A glutamate on one of the target's helices stood out in the starting complex, where both chains of an antibody Fv converged on it. The target was a nucleoside-diphosphate kinase from the Bacteria candidate phyla. All structures below, and all gains, losses and neutral effects, were computed rather than measured.

Target sequence: MQQTLIILKPDAVQKNLIGAVISRFEQAGFKVKNLYALKASKEILESHYETIGKLLTRTNAEIFNEVVEYMASDTIIPLLLEGENVIEAVRAMAGKTRPREAAPGTIRGDFGAKDPNGPIHNVIHASANEEEAELEIKLWFPNS

Starting heavy (HC) and light (LC) variable domains: VH: QVQLQQPGAELVKPGASVKLSCKASGYTVGVIVIHWVKQRPGHGLEWIGEISLDDGKTNYNEKIQKKATLTADKSSSTAFMQLSSLTSEDSAVYYCARSILKLTINVWGAGTTVTVSS VL: DILLTQSPAILSVSPGERVSFSCRASQSVEDDLHWYQQRTNGSPRLLIKYIAIPKSGIPSRFSGSGSGTDFTLSINSVESEDIANYYCQQRKKYPLTFGSGTKLEIK

Folding the sequences together gives this model.
Amino acid sequence: MQQTLIILKPDAVQKNLIGAVISRFEQAGFKVKNLYALKASKEILESHYETIGKLLTRTNAEIFNEVVEYMASDTIIPLLLEGENVIEAVRAMAGKTRPREAAPGTIRGDFGAKDPNGPIHNVIHASANEEEAELEIKLWFPNS
Amino acid sequence: QVQLQQPGAELVKPGASVKLSCKASGYTVGVIVIHWVKQRPGHGLEWIGEISLDDGKTNYNEKIQKKATLTADKSSSTAFMQLSSLTSEDSAVYYCARSILKLTINVWGAGTTVTVSS
Amino acid sequence: DILLTQSPAILSVSPGERVSFSCRASQSVEDDLHWYQQRTNGSPRLLIKYIAIPKSGIPSRFSGSGSGTDFTLSINSVESEDIANYYCQQRKKYPLTFGSGTKLEIK
């Protein structure tokens, strides 16, 4: 059974979206295997953003620092989710990275920040593929 | 914040063995991998190998593998490197360093100076 | 083994000058190229990871660039505390290897 890592970002927690987001995953038939809340250190966040391959955050120092500062700014909730084809399914449920471009019915389309001049606050992180999921799960849930 | 504690110096005789320790302290997350790096006086850095503290799996620089043996004690968060059949070529500073998983090496110990002298 | 060749071996510059350190890999390391600083009698410390991403707490005067086999570390205004040896390091293939190093001196 495939697993993926999700992180509820500070905007999800601040907007009281924890239950709404988790409920979508459970209604889709996926199992919540574990979760916890924390105000994350910059160390684990820097490690996390190393797992994201050659995404813009890894190859642009200003964006990397901005994302780490944002994720460290308040409570986040790592979430271990299990299910058939869960990596791809969760990414489809999340929608496009920019909430303004995410379709209605997706998590980012429904809940993400739409300000064209503001930062990208897009509700959740979701592992991009099996390789990243394996690394990210070992980072955030090392005993699983 | 993670720190790596190493003894400062070891004086050993040619032909002997020495076991160097590297204790990880401080709070950490994820799976810790301990790397060992040799630096002879006036020389650069040479990677010896790595060991994962969760399961003890190792990777060695094959060119120097017979010299070093890496072990770990998960319960004490301590990695060890045994250097055997010591010669003057083994006199160096030996650093331990840490990565989380297969990510970048981002924490270094102060190093142990090994002196092989008759 | 992937050989990392750094040039020049010694850079001697005045305070406030811009300096660049060259690292060339014998084969592509993609983005898995990292830079370390080692001051006299000190341990190495990570400066730049994945070509261009500074480690938290590294002064903004440090930057990195390059791709594939050719990489550059730059300091845009050298300060006296930057006197050190600088090493590039790759993790694309085992064994992990470090460059030969470049020593920065301030006149």
């Amino acid at each position: 059974m495939q697993q993926t890592l999700i992180i509820l970002k500070p905007d999800a927690v601040q907007k009281n979206l924890i239950g709404a987001v988790i409920s979508r995953f459970e209604q889709a038939g996926f199992k919540v295997k574990n979760l916890y809340a924390l105000k994350a250190s910059k160390e684990i966040l820097e490690s996390h953003y190393e797992t994201i391959g050659k995404l813009l955050t890894r190859t642009n120092a200003e964006i990397f620092n901005e994302v780490v500062e944002y994720m460290a700014s308040d409570t986040i909730i790592p979430l271990l989710l299990e299910g058939e084809n869960v990596i791809e399914a969760v990414r489809a449920m999340a929608g496009k990275t920019r909430p303004r471009e995410a379709a209605p019915g997706t998590i980012r389309g429904d809940f993400g920040a739409k300000d064209p001049n503001g930062p990208i606050h897009n509700v959740i992180h979701a592992s991009a593929n099996e390789e990243e999921a394996e690394l990210e799960i070992k980072l955030w849930f090392p005993n699983s | 914040q993670v720190q790596l504690q190493q003894p400062g110096a070891e004086l050993v005789k040619p032909g002997a063995s020495v076991k160097l320790s590297c204790k990880a302290s401080g709070y950490t997350v994820g799976v810790i991998v301990i790397h060992w790096v040799k630096q002879r006086p006036g020389h650069g850095l040479e990677w010896i190998g790595e060991i994962s503290l969760d399961d003890g799996k190792t990777n060695y620089n094959e060119k120097i593998q017979k010299k070093a043996t890496l072990t770990a004690d998960k319960s004490s968060s301590t990695a060890f490197m045994q250097l055997s059949s010591l010669t003057s070529e083994d006199s160096a500073v030996y650093y331990c360093a840490r990565s989380i998983l297969k990510l970048t090496i981002n924490v270094w110990g102060a190093g142990t100076t090994v002196t092989v002298s008759s | 083994d992937i050989l990392l060749t750094q040039s020049p071996a010694i850079l001697s510059v005045s305070p406030g000058e811009r300096v660049s350190f060259s690292c060339r890999a014998s084969q592509s390391v993609e983005d898995d190229l990292h830079w370390y600083q080692q001051r006299t009698n000190g341990s190495p410390r990570l400066l730049i990871k994945y070509i261009a991403i500074p480690k938290s707490g590294i002064p903004s005067r440090f930057s990195g660039s390059g791709s594939g086999t050719d990489f550059t570390l730059s300091i845009n205004s050298v300060e006296s505390e930057d006197i050190a040896n600088y090493y590039c390091q790759q993790r694309k293939k085992y064994p992990l290897t470090f460059g030969s190093g470049t020593k920065l001196e301030i006149k």

Numbering is sequential along each chain, and residues without an HC or LC prefix belong to the target. The glutamate, Glu50, formed hydrogen bonds with HC Thr104 and LC Tyr50 and a salt bridge with LC Lys49. Elsewhere, CDR-H3 lay against Leu135, Lys138 and Leu139, and LC Asp31 paired with Arg58. Each design was built from and compared with the parent sequence, the best obtained up to that point.

## Design 1

HC L103F with HC T104H was predicted to be strongly destabilizing for binding. In CDR-H3, HC Leu103 had rested against Ser47, Glu50 and Thr51, while HC Thr104 hydrogen-bonded to Glu50 through backbone and side chain. The variant could not be placed reliably, perhaps because the rings crowded this helix.

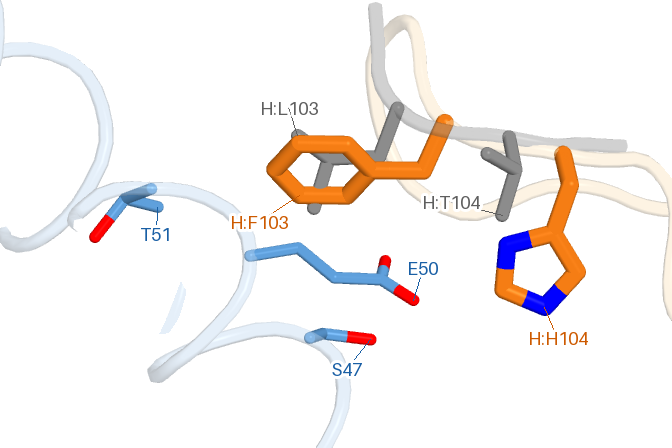
HC L103F and T104H are shown near Ser47, Glu50 and Thr51, with old side chains gray, new ones orange and target residues blue. Each close-up shows one of several predicted models, with close polar atoms joined by dashes; a bond that most other predictions lack is treated as absent in the text.

## Design 2

With HC G30L and HC L101N, the Fv was predicted to be a much looser partner. HC Gly30 in CDR-H1 had grazed Lys138, Leu139 and Pro142, and HC Leu101 in CDR-H3 had covered Leu135, Lys138 and Leu139. No dependable complex emerged; added bulk at the glycine or an amide against the leucines could have been responsible.

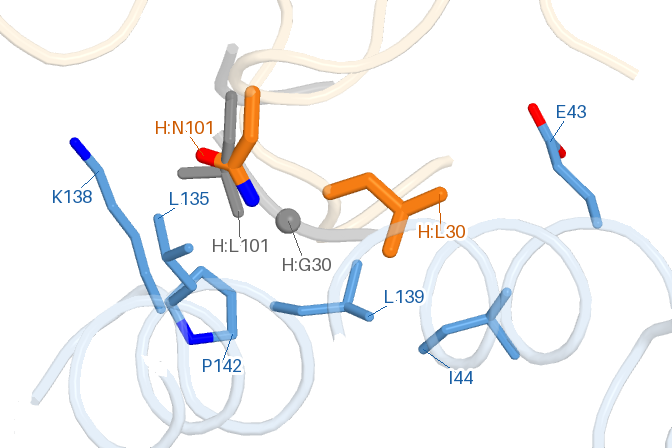
HC G30L and L101N are shown with Leu135, Lys138, Leu139 and Pro142.

## Design 3

The LC A52S, LC P54L variant was predicted to bind about as tightly as the parent sequence. Both CDR-L2 residues had only brushed Ala61. The serine gained a hydrogen bond to the Thr59 backbone and the leucine made no lasting contact, suggesting little net effect at this edge. Neither was kept.

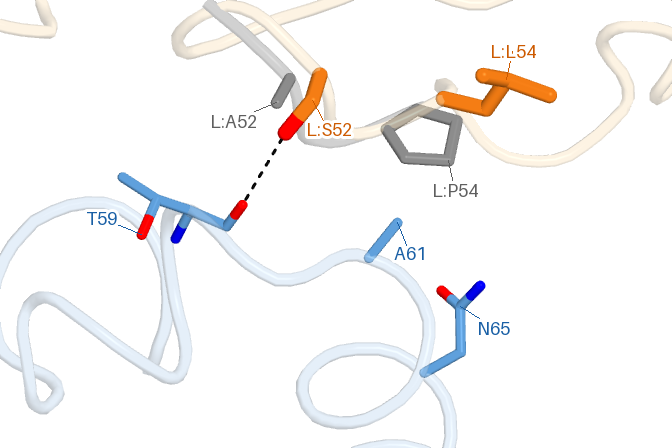
LC A52S and P54L are shown with Thr59, Ala61 and Asn65.

## Design 4

When HC V29S and HC T104N were introduced, predicted binding weakened sharply. HC Val29 in CDR-H1 had leaned on Ile44, and serine offered less nonpolar surface. Asparagine can donate hydrogen bonds but may not have matched the threonine's geometry at Glu50. The binding orientation was uncertain, leaving both explanations open.

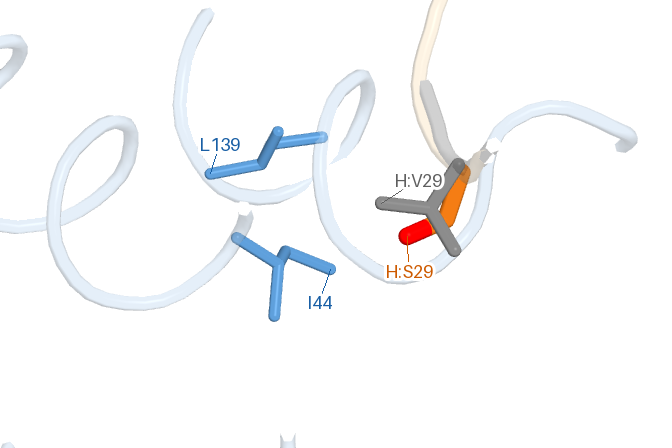
HC V29S is shown with Ile44 and Leu139.

## Design 5

HC R98W with HC I100L produced weaker predicted binding. In CDR-H3, HC Arg98 had formed a salt bridge with Glu43, and HC Ile100 had skimmed Glu43, Ser47 and Leu139. Tryptophan removed the charge and added a large ring, but without a trustworthy model its effect could not be separated from the leucine's.

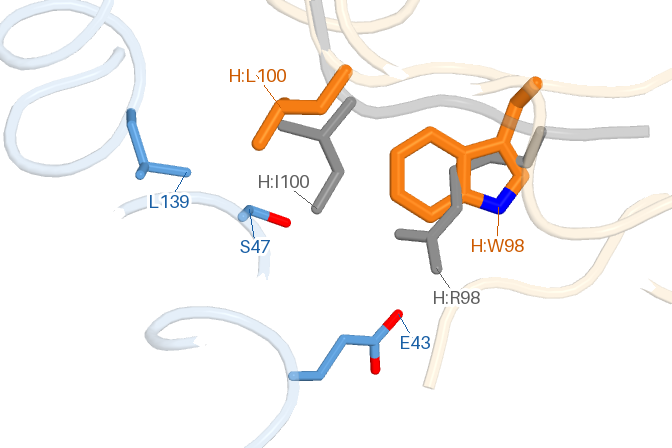
HC R98W and I100L are shown with Glu43, Ser47 and Leu139.

## Design 6

HC L103M with LC D31P was predicted to destabilize binding. Flexible methionine replaced the leucine lying along Ser47, Glu50 and Thr51, and proline removed the CDR-L1 carboxylate that paired with Arg58. Either could have contributed, and the new contacts were unresolved.

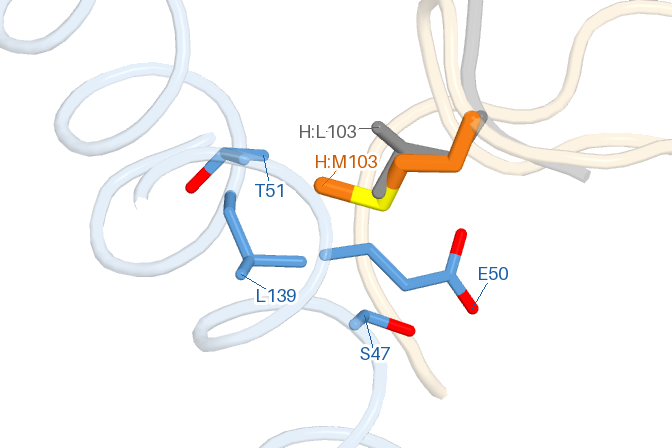
HC L103M is shown with Ser47, Glu50, Thr51 and Leu139.

## Design 7

HC R98G and HC L103I made the Fv a far looser predicted partner, with no well-defined placement. Glycine removed the side chain that reached Glu43 and may have loosened the base of CDR-H3. Isoleucine branches closer to the backbone than leucine and may have fitted the Glu50 helix less well.

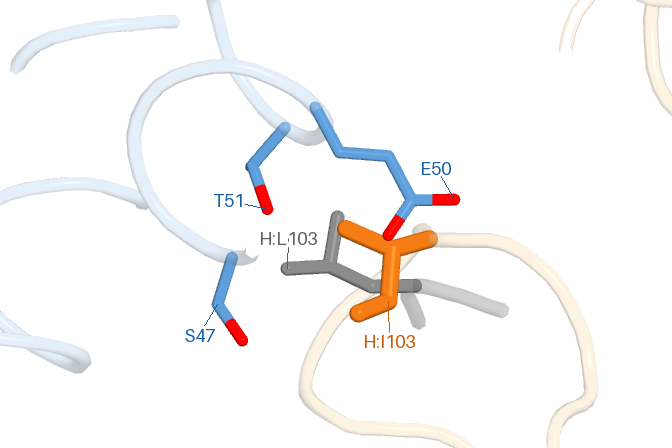
HC L103I is shown with Ser47, Glu50 and Thr51.

## Design 8

The HC I32L, LC K55H variant was predicted to bind more tightly, and it became the parent sequence. HC position 32 in CDR-H1 made no persistent target contact with either side chain. In CDR-L2, LC His55 lightly touched Glu46, where the lysine had made no stable contact. These contacts did not explain the gain.

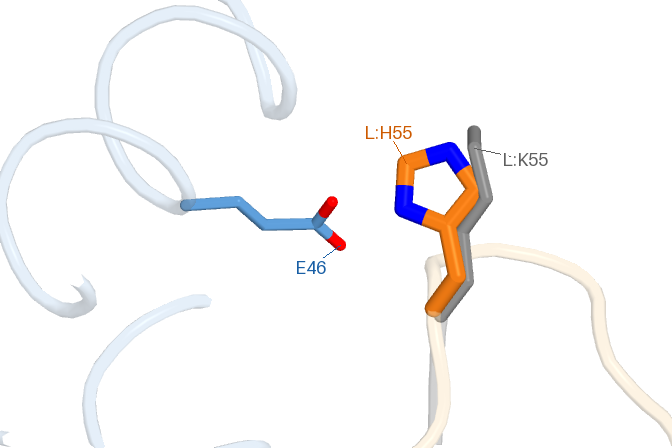
LC K55H is shown with Glu46.

## Design 9

Introducing HC R98H and HC I100A greatly weakened predicted binding. Histidine, shorter than arginine and mostly neutral, was unlikely to preserve the Glu43 salt bridge, and alanine shortened a side chain bordering Ser47 and Leu139. The modelled complex was too uncertain to distinguish these effects.

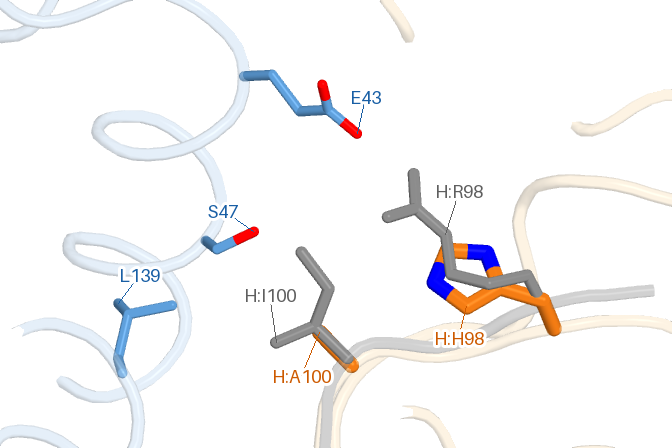
HC R98H and I100A are shown with Glu43, Ser47 and Leu139.

## Design 10

HC L101T with LC I53Y left predicted binding essentially unaltered. The threonine retained packing on Lys138 but lost Leu135 and Leu139. In CDR-L2, the tyrosine traded the isoleucine's contacts with Arg58, Ala61 and Phe64 for packing and backbone hydrogen bonds at Leu56 and Thr57.

HC Val31 gained a backbone hydrogen bond with Lys138 and contact with Pro142, while LC Lys49 lost a Glu46 salt bridge and contact with Phe64. Gains and losses may have cancelled, and neither substitution was retained.

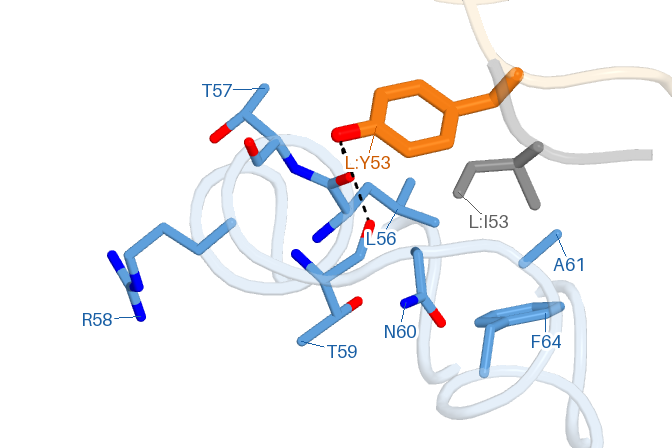
LC I53Y is shown with Leu56, Thr57, Arg58, Ala61 and Phe64.

## Design 11

HC V29W with HC L101D was strongly destabilizing for predicted binding, and no credible complex was obtained. Tryptophan may have been too large where valine had met Glu43 and Ile44. Aspartate placed a charge where leucine had covered Leu135 and Leu139, a probable desolvation cost despite the nearby Lys138.

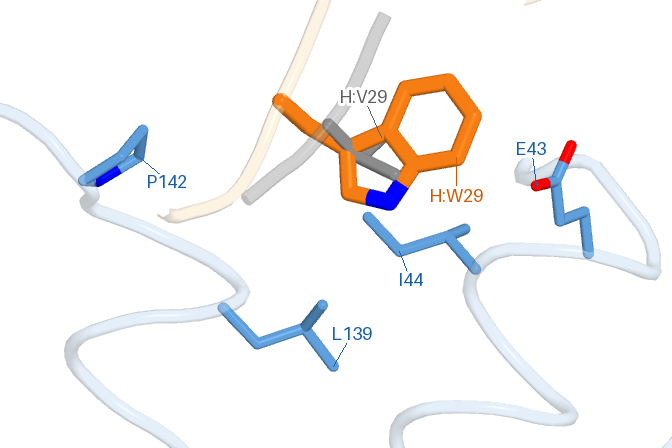
HC V29W is shown with Glu43, Ile44, Leu139 and Pro142.

## Design 12

Given HC L103F and LC P54V, the Fv was expected to be a looser partner. The phenylalanine kept the leucine's contacts with Ser47 and Glu50 and added Thr51, so the ring could be accommodated. However, the valine lost the proline's packing on Ala61, and LC Lys49 lost Phe64. These LC losses may have outweighed any benefit from the ring.

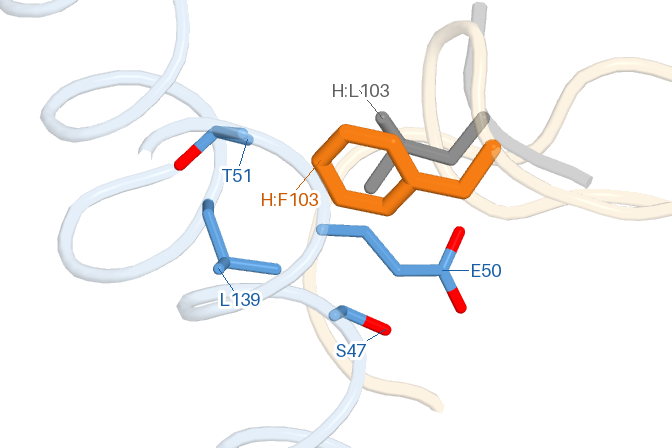
HC L103F is shown with Ser47, Glu50, Thr51 and Leu139.

## Design 13

The HC L101F, HC K102F variant was predicted to bind far less tightly. HC Lys102 had formed a salt bridge with Glu131 and lain against Leu135, next to the patch covered by HC Leu101. Losing that charge or crowding adjacent rings into CDR-H3 could explain why the complex was poorly determined.

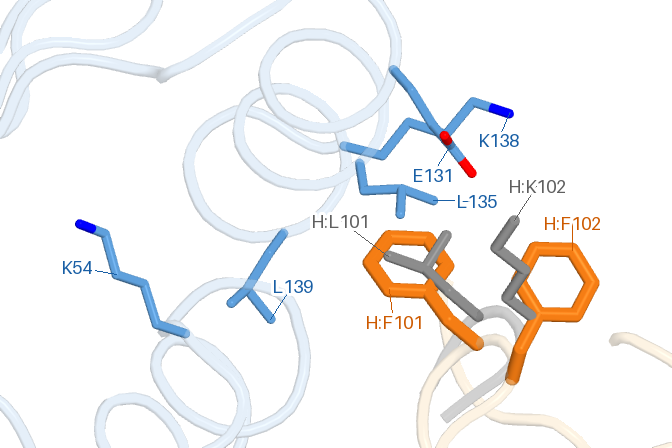
HC L101F and K102F are shown with Glu131, Leu135, Lys138 and Leu139.

## Design 14

When HC L101F and LC Y50S were introduced, predicted binding improved, and both were carried forward. The phenylalanine kept Leu135 and Lys138 and exchanged Leu139 for Glu134. HC Val31 gained a backbone hydrogen bond with Lys138 and packing on Lys138 and Pro142.

In CDR-L2, the serine gave up the tyrosine's hydrogen bond and packing at Glu50, only grazing Glu50, Arg58 and Thr59, and LC Lys49 lost Phe64. The gain therefore plausibly arose on the HC side, although neither substitution was tested alone. The result also pointed to HC K102F as the likelier liability in design 13.

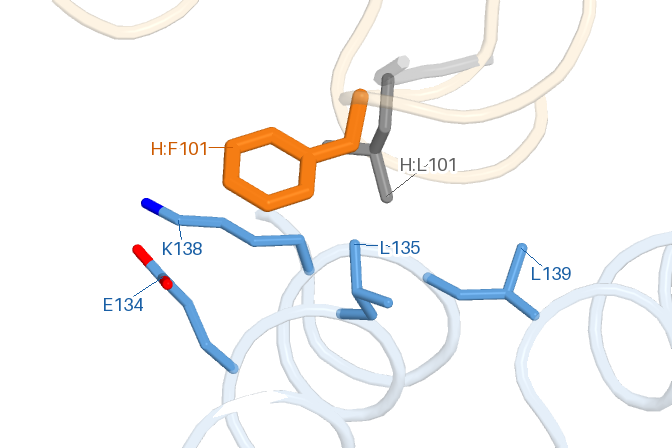
HC L101F is shown with Glu134, Leu135, Lys138 and Leu139.

## Design 15

LC D32Y with LC S56F gave weaker predicted binding. In CDR-L1, a salt bridge to Arg58 gave way to a tyrosine hydrogen bond with Glu131. In CDR-L2, the serine's hydrogen bond to Glu46 was replaced by ring packing on Lys42 and Glu46. LC Asp31 also lost Thr59, and LC Ile53 lost Asn60 and Ala61. This charged surface appeared to suit the smaller polar partners.

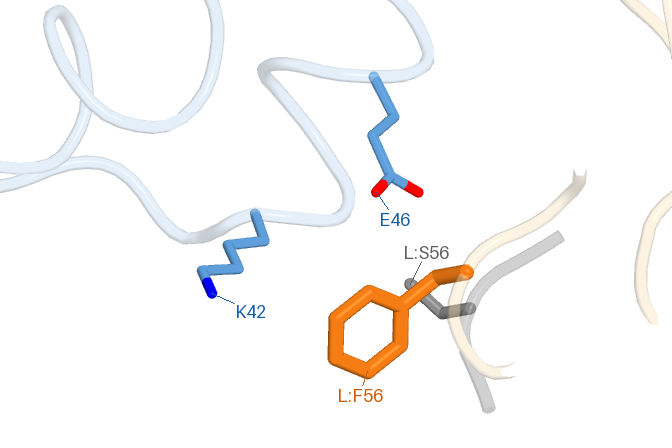
LC S56F is shown with Lys42 and Glu46.

## Design 16

HC V29Y with HC T104H was predicted to destabilize binding severely. The substitutions replaced the valine against Glu43 and Ile44 and the threonine bonded to Glu50. No reliable arrangement was found, as with every earlier replacement of HC Thr104, suggesting that its compact hydroxyl side chain mattered.

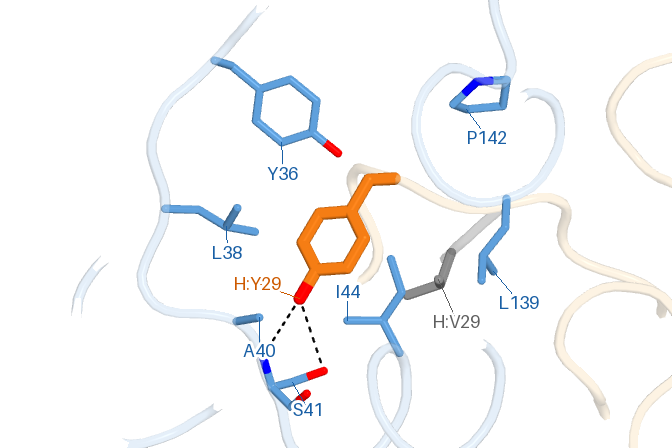
HC V29Y is shown with Ser41, Ile44, Leu139 and Pro142.

## Design 17

HC V29Y and LC S50Y made the Fv a tighter predicted partner, and both were kept. HC Tyr29 extended the valine's packing on Glu43 and Ile44 to Ser47 and Leu139, and hydrogen-bonded to Ser47 and the Glu43 backbone. The restored LC Tyr50 regained its hydrogen bond and packing at Glu50 and also met Lys54.

HC Tyr27 gained a hydrogen bond and packing at Ser41, whereas HC Arg98 lost its Glu43 salt bridge and LC Asp31 lost Leu55 and Thr59. Either tyrosine could have driven the gain, but HC Tyr29 was evidently tolerable, further implicating HC T104H in design 16.

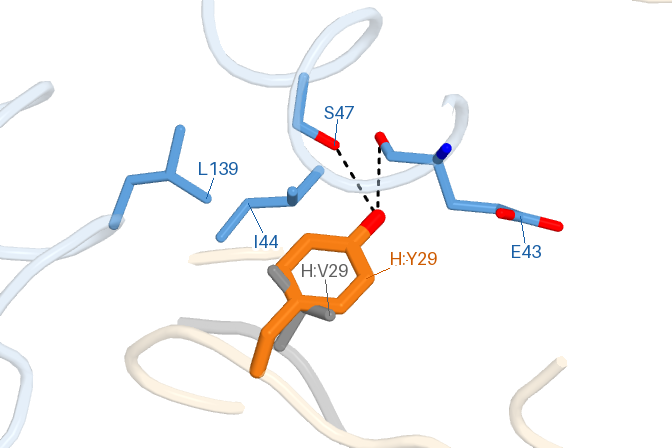
HC V29Y is shown with Glu43, Ile44, Ser47 and Leu139.

## Final design and preferences of the site

Design 17 was the best overall, with a confidently modelled interface and much better predicted binding than the start. Its net substitutions were HC V29Y, HC I32L, HC L101F and LC K55H.

Final sequences: VH: QVQLQQPGAELVKPGASVKLSCKASGYTYGVLVIHWVKQRPGHGLEWIGEISLDDGKTNYNEKIQKKATLTADKSSSTAFMQLSSLTSEDSAVYYCARSIFKLTINVWGAGTTVTVSS VL: DILLTQSPAILSVSPGERVSFSCRASQSVEDDLHWYQQRTNGSPRLLIKYIAIPHSGIPSRFSGSGSGTDFTLSINSVESEDIANYYCQQRKKYPLTFGSGTKLEIK

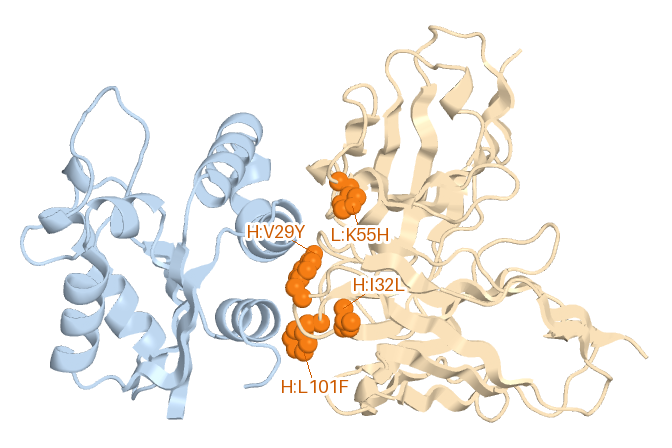
The final complex is shown with the target pale blue, the binder pale orange and side chains differing from the start as orange spheres.

Because substitutions came in pairs, preferences at single positions remained inferences. At Glu50, the predictions favored hydrogen bonding from HC Thr104 and LC Tyr50, a positive charge from LC Lys49 and adjacent packing from HC Leu103, although LC Tyr50 was dispensable in one design. They favored tyrosine at HC position 29, bridging Ile44 and Leu139 while bonding to Ser47, and a nonpolar side chain such as phenylalanine at HC position 101 against Leu135 and Lys138. HC Gly30 and HC Val31 supplied backbone hydrogen bonds to Leu139 and Lys138. At the margins, the predictions favored LC aspartates near Arg58 and the small hydroxyl of LC Ser56 at Glu46.

The predictions argued against replacing HC Thr104, HC Leu103 or HC Lys102, against asparagine or aspartate at HC position 101, and against serine or tryptophan at HC position 29. Every design that replaced HC Arg98 also fared worse, although its salt bridge was absent from the final model, so the arginine may have been favored for supporting CDR-H3.